The binder covers a patch of its target where a helix, bearing an exposed aspartate and phenylalanine, runs into a pair of strands, with the target's N-terminal region alongside. The target is an ArsR family transcriptional regulator from Mucilaginibacter, and the binder is a 90-residue minibinder.

Target sequence: MNSTNRSFIEAHKSLQVPNCFAKVSCTQDKVIFALSQLKQATVADIAEKLSEFEPSVNAYTHQKNAAEVLDYLFARGMVKITRLNGELSYNLVE

Starting design: MIKMKRRNMELEIDEKNKEIKVKLDGEEVPLDEEDLKVMFELFKEYKEGKFLKFYKEKFGIENEEIAAIGFLIYIKMIAEKKLAELKKNQ

The predicted pose of the binder on its target:
Amino acid sequence: MNSTNRSFIEAHKSLQVPNCFAKVSCTQDKVIFALSQLKQATVADIAEKLSEFEPSVNAYTHQKNAAEVLDYLFARGMVKITRLNGELSYNLVE
Amino acid sequence: MIKMKRRNMELEIDEKNKEIKVKLDGEEVPLDEEDLKVMFELFKEYKEGKFLKFYKEKFGIENEEIAAIGFLIYIKMIAEKKLAELKKNQ
């Protein structure tokens, strides 16, 4: 039993370090913060929140960055995905 | 032949010919033998239900769509790592 979830993550650990990790890491803190305030949010909700923090960055860029960060967080098991009304919604794993 | 698409990624897997094609934003990612080996191992794990089991244990969710999303994200991470490696060599 000691090779269940930890073995899966460890087996793919090298794949979880994106080559643009510095960019993802910087945006990661902002996405986590936005999600902590929204509690449960779609990509669009998070992008809208990020636009409030950084209005100089266009909405498309916020949406793309948020989607990418959420994918990495989900792959690592740090955010949970729930389908609500045909749309994917995210929340932080406690 | 299996074809999957999510966000900016298109994935084609030909098990018979041992070929995988990945496109990001319409651009085909040049994959070497090592990349293909890792991607086929991920695909095997996906077919064996290991992604489904991982997310069930992590979130209490047993959902094939969620498992497929996880699988596709891992494929994308390999493809992005490869593109970044190629840029470093330019």

At the start, the binder's Arg6 and Arg7 pair with target Asp71, while side chains from its second and third helices gather around target Phe74. Every complex here is a model, and every outcome is computed from such models rather than measured. Each variant is built on, and compared with, the best design so far, which we call the template.

## Variant 1: Positions 7, 50, 55, 57

We begin with arginine 7 to glutamate, lysine 50 to histidine, tyrosine 55 to phenylalanine and glutamate 57 to lysine. Computed binding goes down sharply, and no reliable pose emerges. In the template, binder Arg7 reaches from a loop to form a salt bridge with target Asp71 and a hydrogen bond with Tyr90. Glutamate would probably repel that aspartate, though the other edits may share the blame.

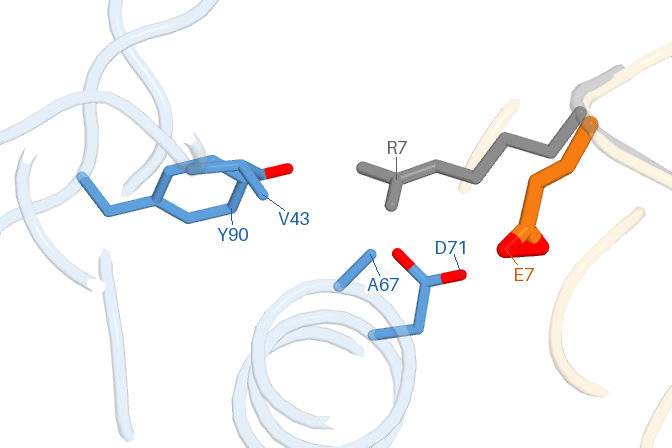
Arginine 7 (gray) to glutamate (orange), overlaid on the template's pose, with target Val43, Ala67, Asp71 and Tyr90 in blue. These views use one predicted model apiece and draw its polar contacts as dashes; the text counts only contacts that most of the models share.

## Variant 2: Position 6

Arginine 6 to tyrosine comes out far ahead in the prediction. This residue, on the binder's first strand, trades its salt bridge with target Asp71 for a hydrogen bond and packing. Binder Arg7 now also rests against Asp71, and binder Tyr55 gains a hydrogen bond to the backbone of target Phe74, while some contacts with target Ala75 fade. Plausibly, one arginine satisfies the aspartate's charge, and a hydroxyl-bearing ring fits better beside it. This variant becomes the template.

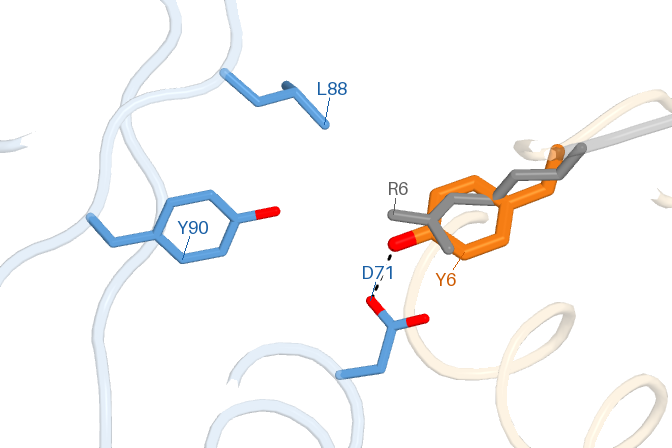
Arginine 6 to tyrosine, with target Asp71, Leu88 and Tyr90.

## Variant 3: Position 74

With tyrosine 74 to aspartate, the design is expected to be a weaker binder. The tyrosine, on the binder's third helix, lies against target Ala75, which the shorter aspartate hardly reaches. In this pose, the edit seems to give up packing with nothing in return.

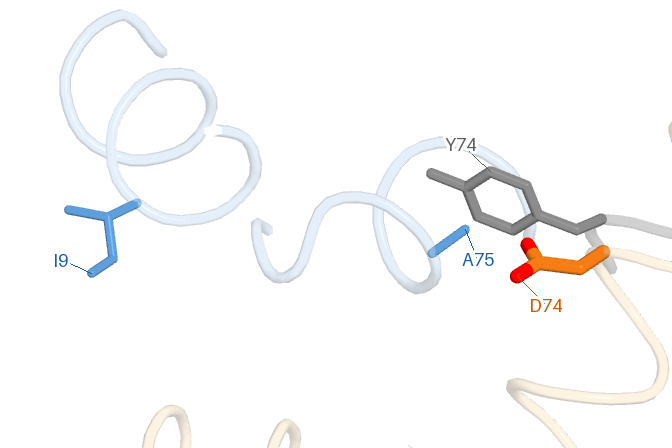
Tyrosine 74 to aspartate, near target Ile9 and Ala75.

## Variant 4: Positions 42, 51, 54, 76

Leucine 42 to glutamate, phenylalanine 51 to isoleucine, phenylalanine 54 to tyrosine and lysine 76 to leucine are together computed to be very unfavorable. The binder's placement becomes uncertain. Of these residues, only Phe54 has substantial contacts in the template, with target Ile9, Arg76 and Gly77, but its effect is not isolated.

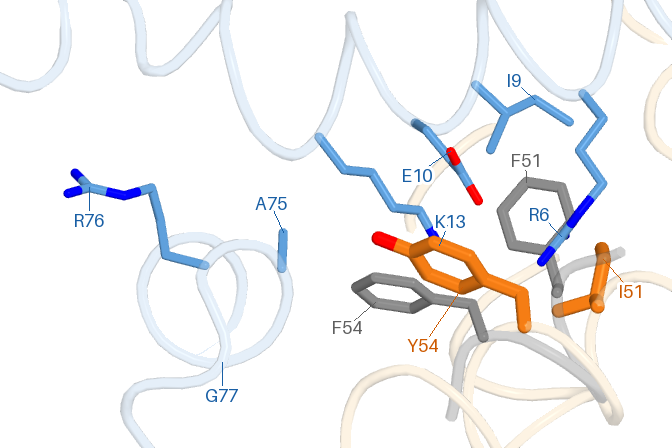
Phenylalanine 54 to tyrosine and phenylalanine 51 to isoleucine, with target Ile9, Arg76 and Gly77.

## Variant 5: Position 6

Tyrosine 6 to threonine is far inferior by the score, and gives no trustworthy complex. Threonine keeps a hydroxyl, but probably lacks the reach and surface to engage target Asp71 as tyrosine does.

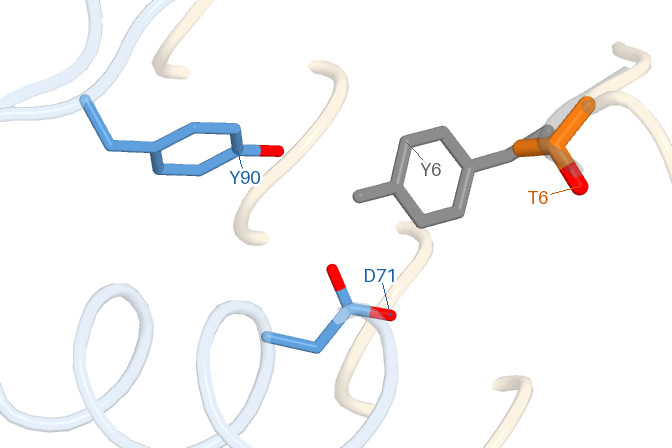
Tyrosine 6 to threonine, overlaid on the template's pose beside target Asp71 and Tyr90.

## Variant 6: Positions 7, 42, 54, 65

Next come arginine 7 to leucine, leucine 42 to valine, phenylalanine 54 to serine and glutamate 65 to leucine. The variant comes out far behind in the prediction, without a settled pose. Leucines cannot keep the salt bridges from binder Arg7 to target Asp71 and from binder Glu65 to target Arg83, and serine offers little of a ring's packing surface. Any of these losses could matter.

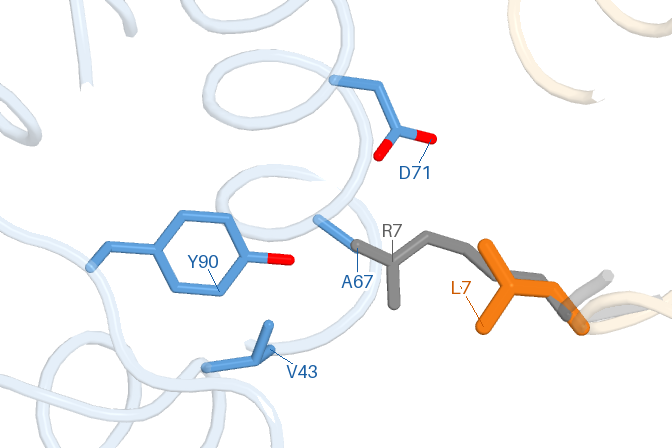
Arginine 7 to leucine, overlaid on the template's pose near target Ala67, Asp71 and Tyr90.

## Variant 7: Position 7

Arginine 7 to valine, on its own, sends computed binding steeply down. The model can no longer place the binder with confidence. Arginine's long chain lies along target Ala67 and Asp71, and its charged tip engages Asp71 and Tyr90. A short, nonpolar valine presumably cannot do both jobs.

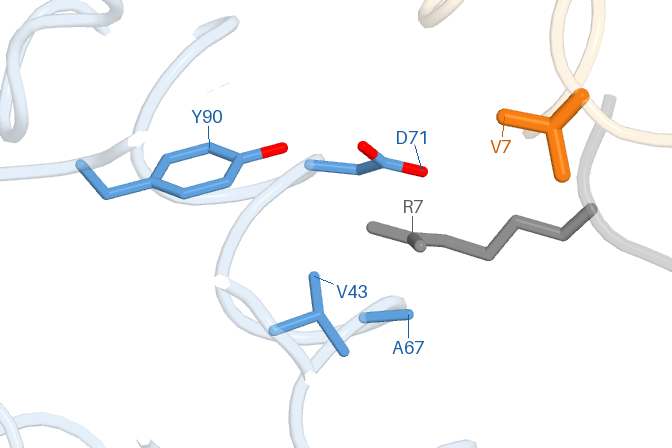
Arginine 7 to valine, with target Val43, Ala67, Asp71 and Tyr90.

## Variant 8: Positions 7, 51, 65, 70

Combining arginine 7 to methionine, phenylalanine 51 to glutamine, glutamate 65 to aspartate and glycine 70 to lysine is expected to make a much weaker binder. With no dependable pose, we can only suggest causes. Methionine lacks the charge for target Asp71, aspartate may fall short of target Arg83, and lysine adds bulk near target Phe74.

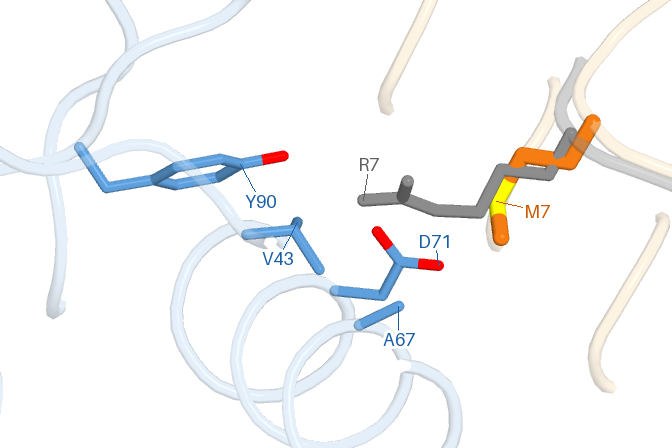
Arginine 7 to methionine, overlaid on the template's pose near target Ala67, Asp71 and Tyr90.

## Variant 9: Position 69

Isoleucine 69 to methionine is computed to be strongly unfavorable. From the third helix, methionine keeps isoleucine's contacts with target Phe74 and Leu88 and even adds Ile81, while binder Arg7 slips off target Ala67. These modest changes do not explain so large a drop.

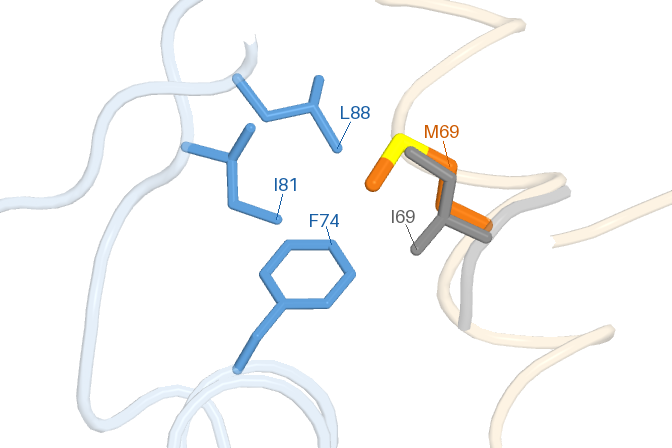
Isoleucine 69 to methionine, among target Phe74, Ile81 and Leu88.

## Variant 10: Positions 54, 55, 69, 70

Here we have phenylalanine 54 to tyrosine, tyrosine 55 to valine, isoleucine 69 to tyrosine and glycine 70 to phenylalanine. The result is far inferior by the score, and its pose is unresolved. Binder positions 55, 69 and 70 all border target Phe74, so the new rings at 69 and 70 may crowd it.

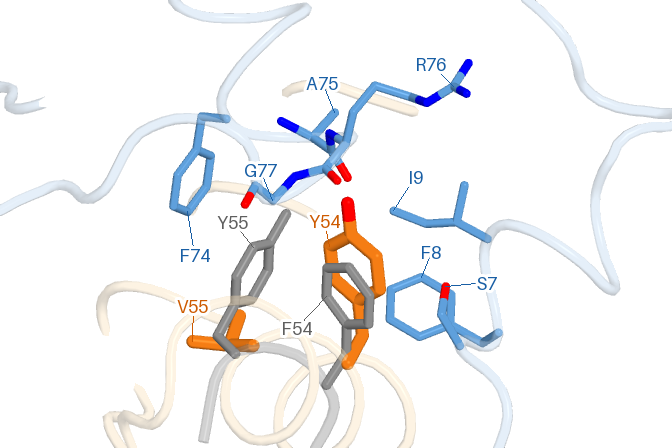
Phenylalanine 54 to tyrosine and tyrosine 55 to valine, overlaid on the template's pose near target Ile9, Phe74 and Gly77.

## Variant 11: Positions 50, 57, 59, 76

With lysine 50 to arginine, glutamate 57 to valine, phenylalanine 59 to leucine and lysine 76 to threonine, computed binding goes down a long way. Binder Phe59 spans target Phe74, Gly77, Val79, Lys80 and Val93, whereas leucine misses both valines. The binder shifts, and its Arg50 and Tyr74 meet target Phe8 and His12, respectively. The thinner hydrophobic packing at 59 is a plausible contributor.

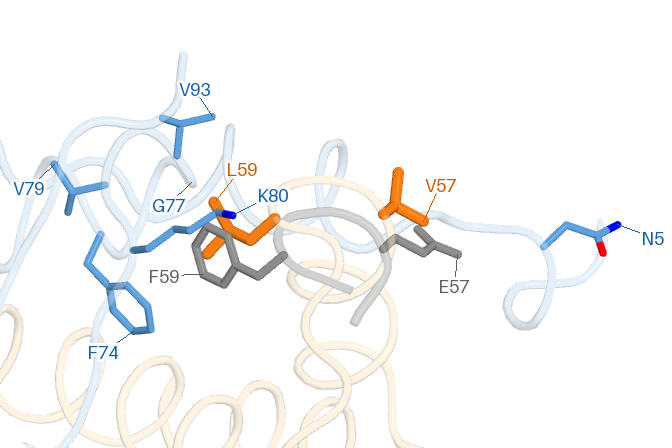
Phenylalanine 59 to leucine and glutamate 57 to valine, with target Asn5, Phe74, Val79 and Val93.

## Variant 12: Position 54

Phenylalanine 54 to glutamate comes out behind in the prediction. Where the ring on the second helix leans on target Ile9, Arg76 and Gly77, glutamate only grazes target Arg6 and Ile9. The pose moves, and target Phe74 loses its hydrogen bond from binder Tyr55 and its contact with binder Ile69. The ring may help seat the binder.

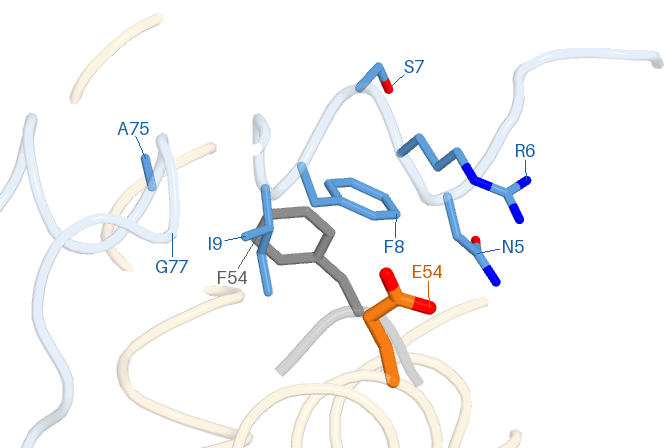
Phenylalanine 54 to glutamate, near target Arg6, Ile9 and Gly77.

## Variant 13: Positions 7, 54, 69, 74

Arginine 7 to glycine, phenylalanine 54 to tyrosine, isoleucine 69 to tyrosine and tyrosine 74 to arginine are jointly computed to be highly unfavorable. No convincing complex forms in the model. Glycine removes the side chain that engages target Asp71 and Tyr90, which could suffice, judging by valine at the same position.

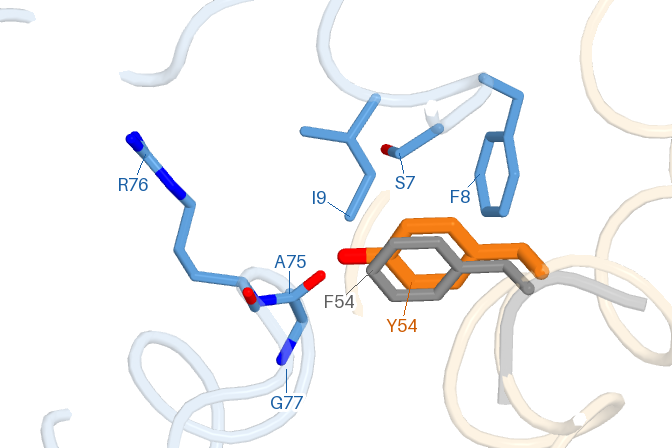
Phenylalanine 54 to tyrosine, overlaid on the template's pose beside target Ile9, Arg76 and Gly77.

## Variant 14: Positions 42, 50, 55, 77

Leucine 42 to isoleucine, lysine 50 to alanine, tyrosine 55 to valine and methionine 77 to lysine leave computed binding about unchanged. Positions 42 and 50 make no lasting contact before or after, and binder Lys77 just brushes target Tyr72. Valine gives up tyrosine's hydrogen bond and most of its contact with target Phe74, and binder Phe54 and Ile69 lose packing as the pose shifts. The contacts do not explain why this is tolerated. We keep the existing template.

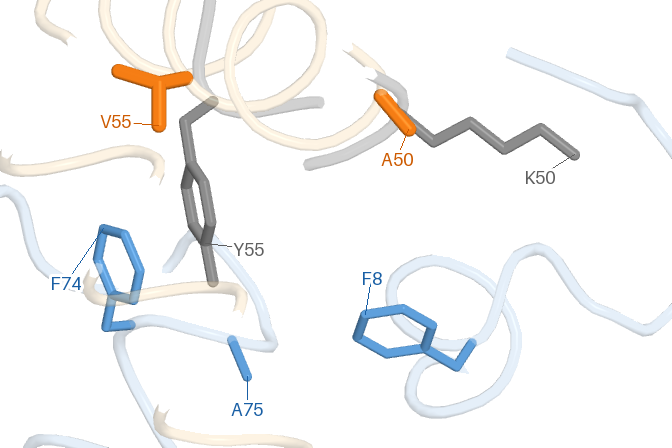
Tyrosine 55 to valine and lysine 50 to alanine, with target Phe8, Phe74 and Ala75.

## Variant 15: Positions 38, 54, 55, 66

Now take valine 38 to isoleucine, phenylalanine 54 to tyrosine, tyrosine 55 to valine and isoleucine 66 to arginine. This is expected to be a far weaker binder, with no clear placement. In the template, binder Ile66 nestles against target Phe74 and Ile81, a nonpolar spot where burying a charge is likely costly, although this edit is never tried alone.

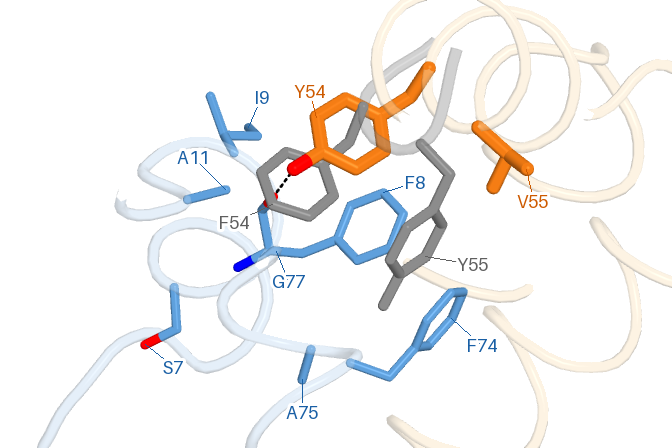
Phenylalanine 54 to tyrosine and tyrosine 55 to valine, with target Ile9, Phe74 and Gly77.

## Variant 16: Positions 46, 61, 74, 77

Tyrosine 46 to phenylalanine, isoleucine 61 to glutamine, tyrosine 74 to aspartate and methionine 77 to glutamate give a variant that is superior by the score. In a binder loop, Ile61 only skims target Lys80, but glutamine lies against it and hydrogen bonds to the backbone of target Ile81. The pose shifts, and binder Asp74 forms a salt bridge with target Arg6 in place of tyrosine's contact with Ala75. Positions 46 and 77 still make no consistent contact.

The same aspartate fared worse alone, when it lacked that partner, so its value appears to depend on context. The new polar contacts may explain the gain, but we cannot credit any single edit. All four pass into the new template.

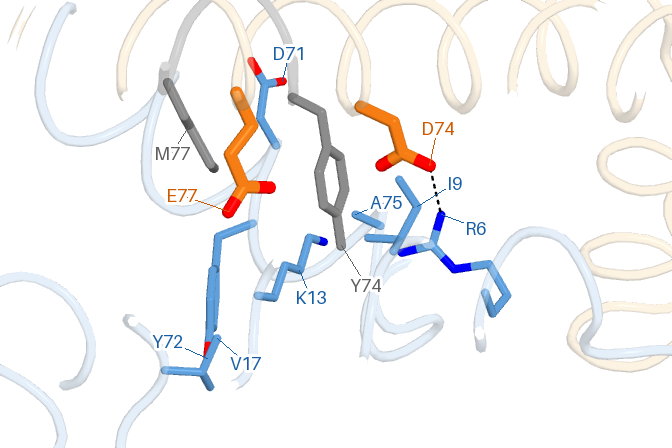
Tyrosine 74 to aspartate and methionine 77 to glutamate, with target Arg6, Tyr72 and Ala75.

## Variant 17: Position 59

On changing phenylalanine 59 to glycine, computed binding goes down. Glycine makes a backbone hydrogen bond to target Lys80, apparently too little to replace a ring that also covers target Phe74, Gly77, Val79 and Val93. The binder moves, and its Glu65 loses packing against target Arg83.

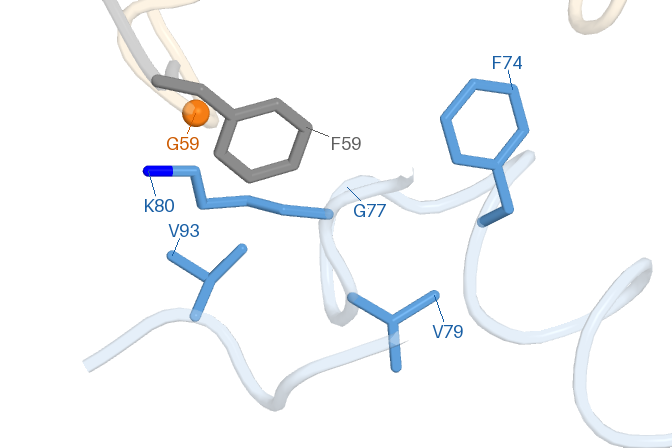
Phenylalanine 59 to glycine, with target Phe74, Val79, Lys80 and Val93.

## Variant 18: Positions 55, 59, 61, 77

Tyrosine 55 to phenylalanine, phenylalanine 59 to alanine, glutamine 61 to threonine and glutamate 77 to aspartate come out far behind in the prediction. The pose is too uncertain to read. Likely costs include the ring at 59 and the hydrogen bonds from binder Tyr55 and Gln61 to the target's backbone.

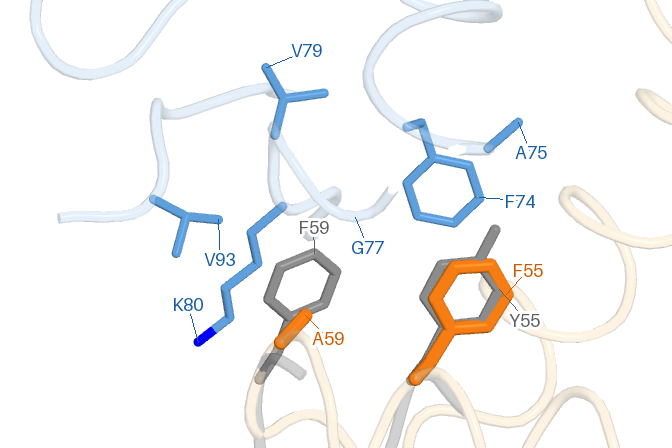
Phenylalanine 59 to alanine and tyrosine 55 to phenylalanine, overlaid on the template's pose near target Phe74, Val79 and Lys80.

## Variant 19: Position 55

Tyrosine 55 to phenylalanine is computed to be very unfavorable. The ring still meets target Phe74, but without a hydroxyl it cannot bond to that residue's backbone. The pose shifts, and binder Gln61 no longer rests against target Lys80. The hydrogen bond seems valuable in this template, but it cannot be the whole story, since valine, which also lacks it, was tolerated among other edits in variant 14.

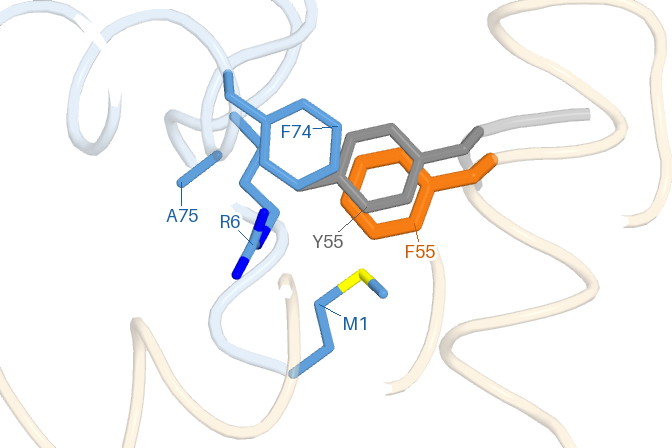
Tyrosine 55 to phenylalanine, with target Arg6, Phe74 and Ala75.

## What this target wants

The best design overall is variant 16, which is expected to be a much stronger binder than the start. It carries arginine 6 to tyrosine, tyrosine 46 to phenylalanine, isoleucine 61 to glutamine, tyrosine 74 to aspartate and methionine 77 to glutamate, and its interface is modelled with confidence.

Final design: MIKMKYRNMELEIDEKNKEIKVKLDGEEVPLDEEDLKVMFELFKEFKEGKFLKFYKEKFGQENEEIAAIGFLIDIKEIAEKKLAELKKNQ

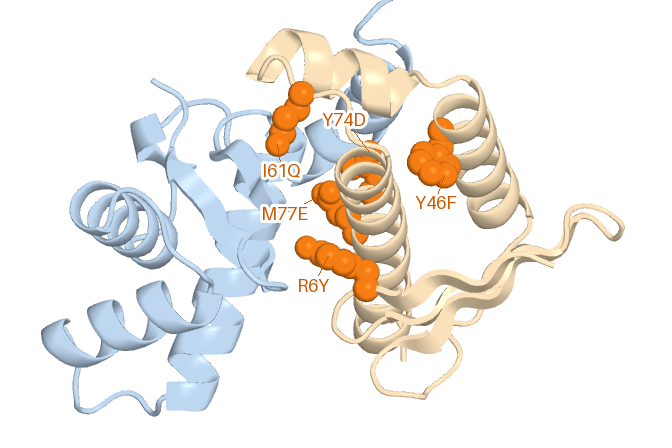
The final complex, with the target in pale blue, the binder in pale orange and side chains that differ from the start as orange spheres.

At target Asp71, the predictions favor a tyrosine at binder position 6, to pack and hydrogen bond, beside an arginine at 7, to supply charge and reach target Tyr90. Around target Phe74 and the neighboring strands, they favor a closely fitted hydrophobic cover: an aromatic ring at 59, isoleucines at 66, 69 and 73, and phenylalanine at 54 on the flank. Tyrosine is preferred to phenylalanine at 55, where its hydroxyl can reach the target's backbone.

At the rim, the favored design uses polar side chains, with binder Gln61 meeting the backbone of target Ile81, binder Glu65 pairing with target Arg83, and binder Asp74 pairing with target Arg6. The case for these, and for positions 66 and 73, rests on modelled contacts or combined edits, so it is less certain.

The predictions disfavor short side chains at 6 and 7, removal of the rings at 54 and 59, methionine at 69, and an aspartate at 74 that has no positive partner within reach.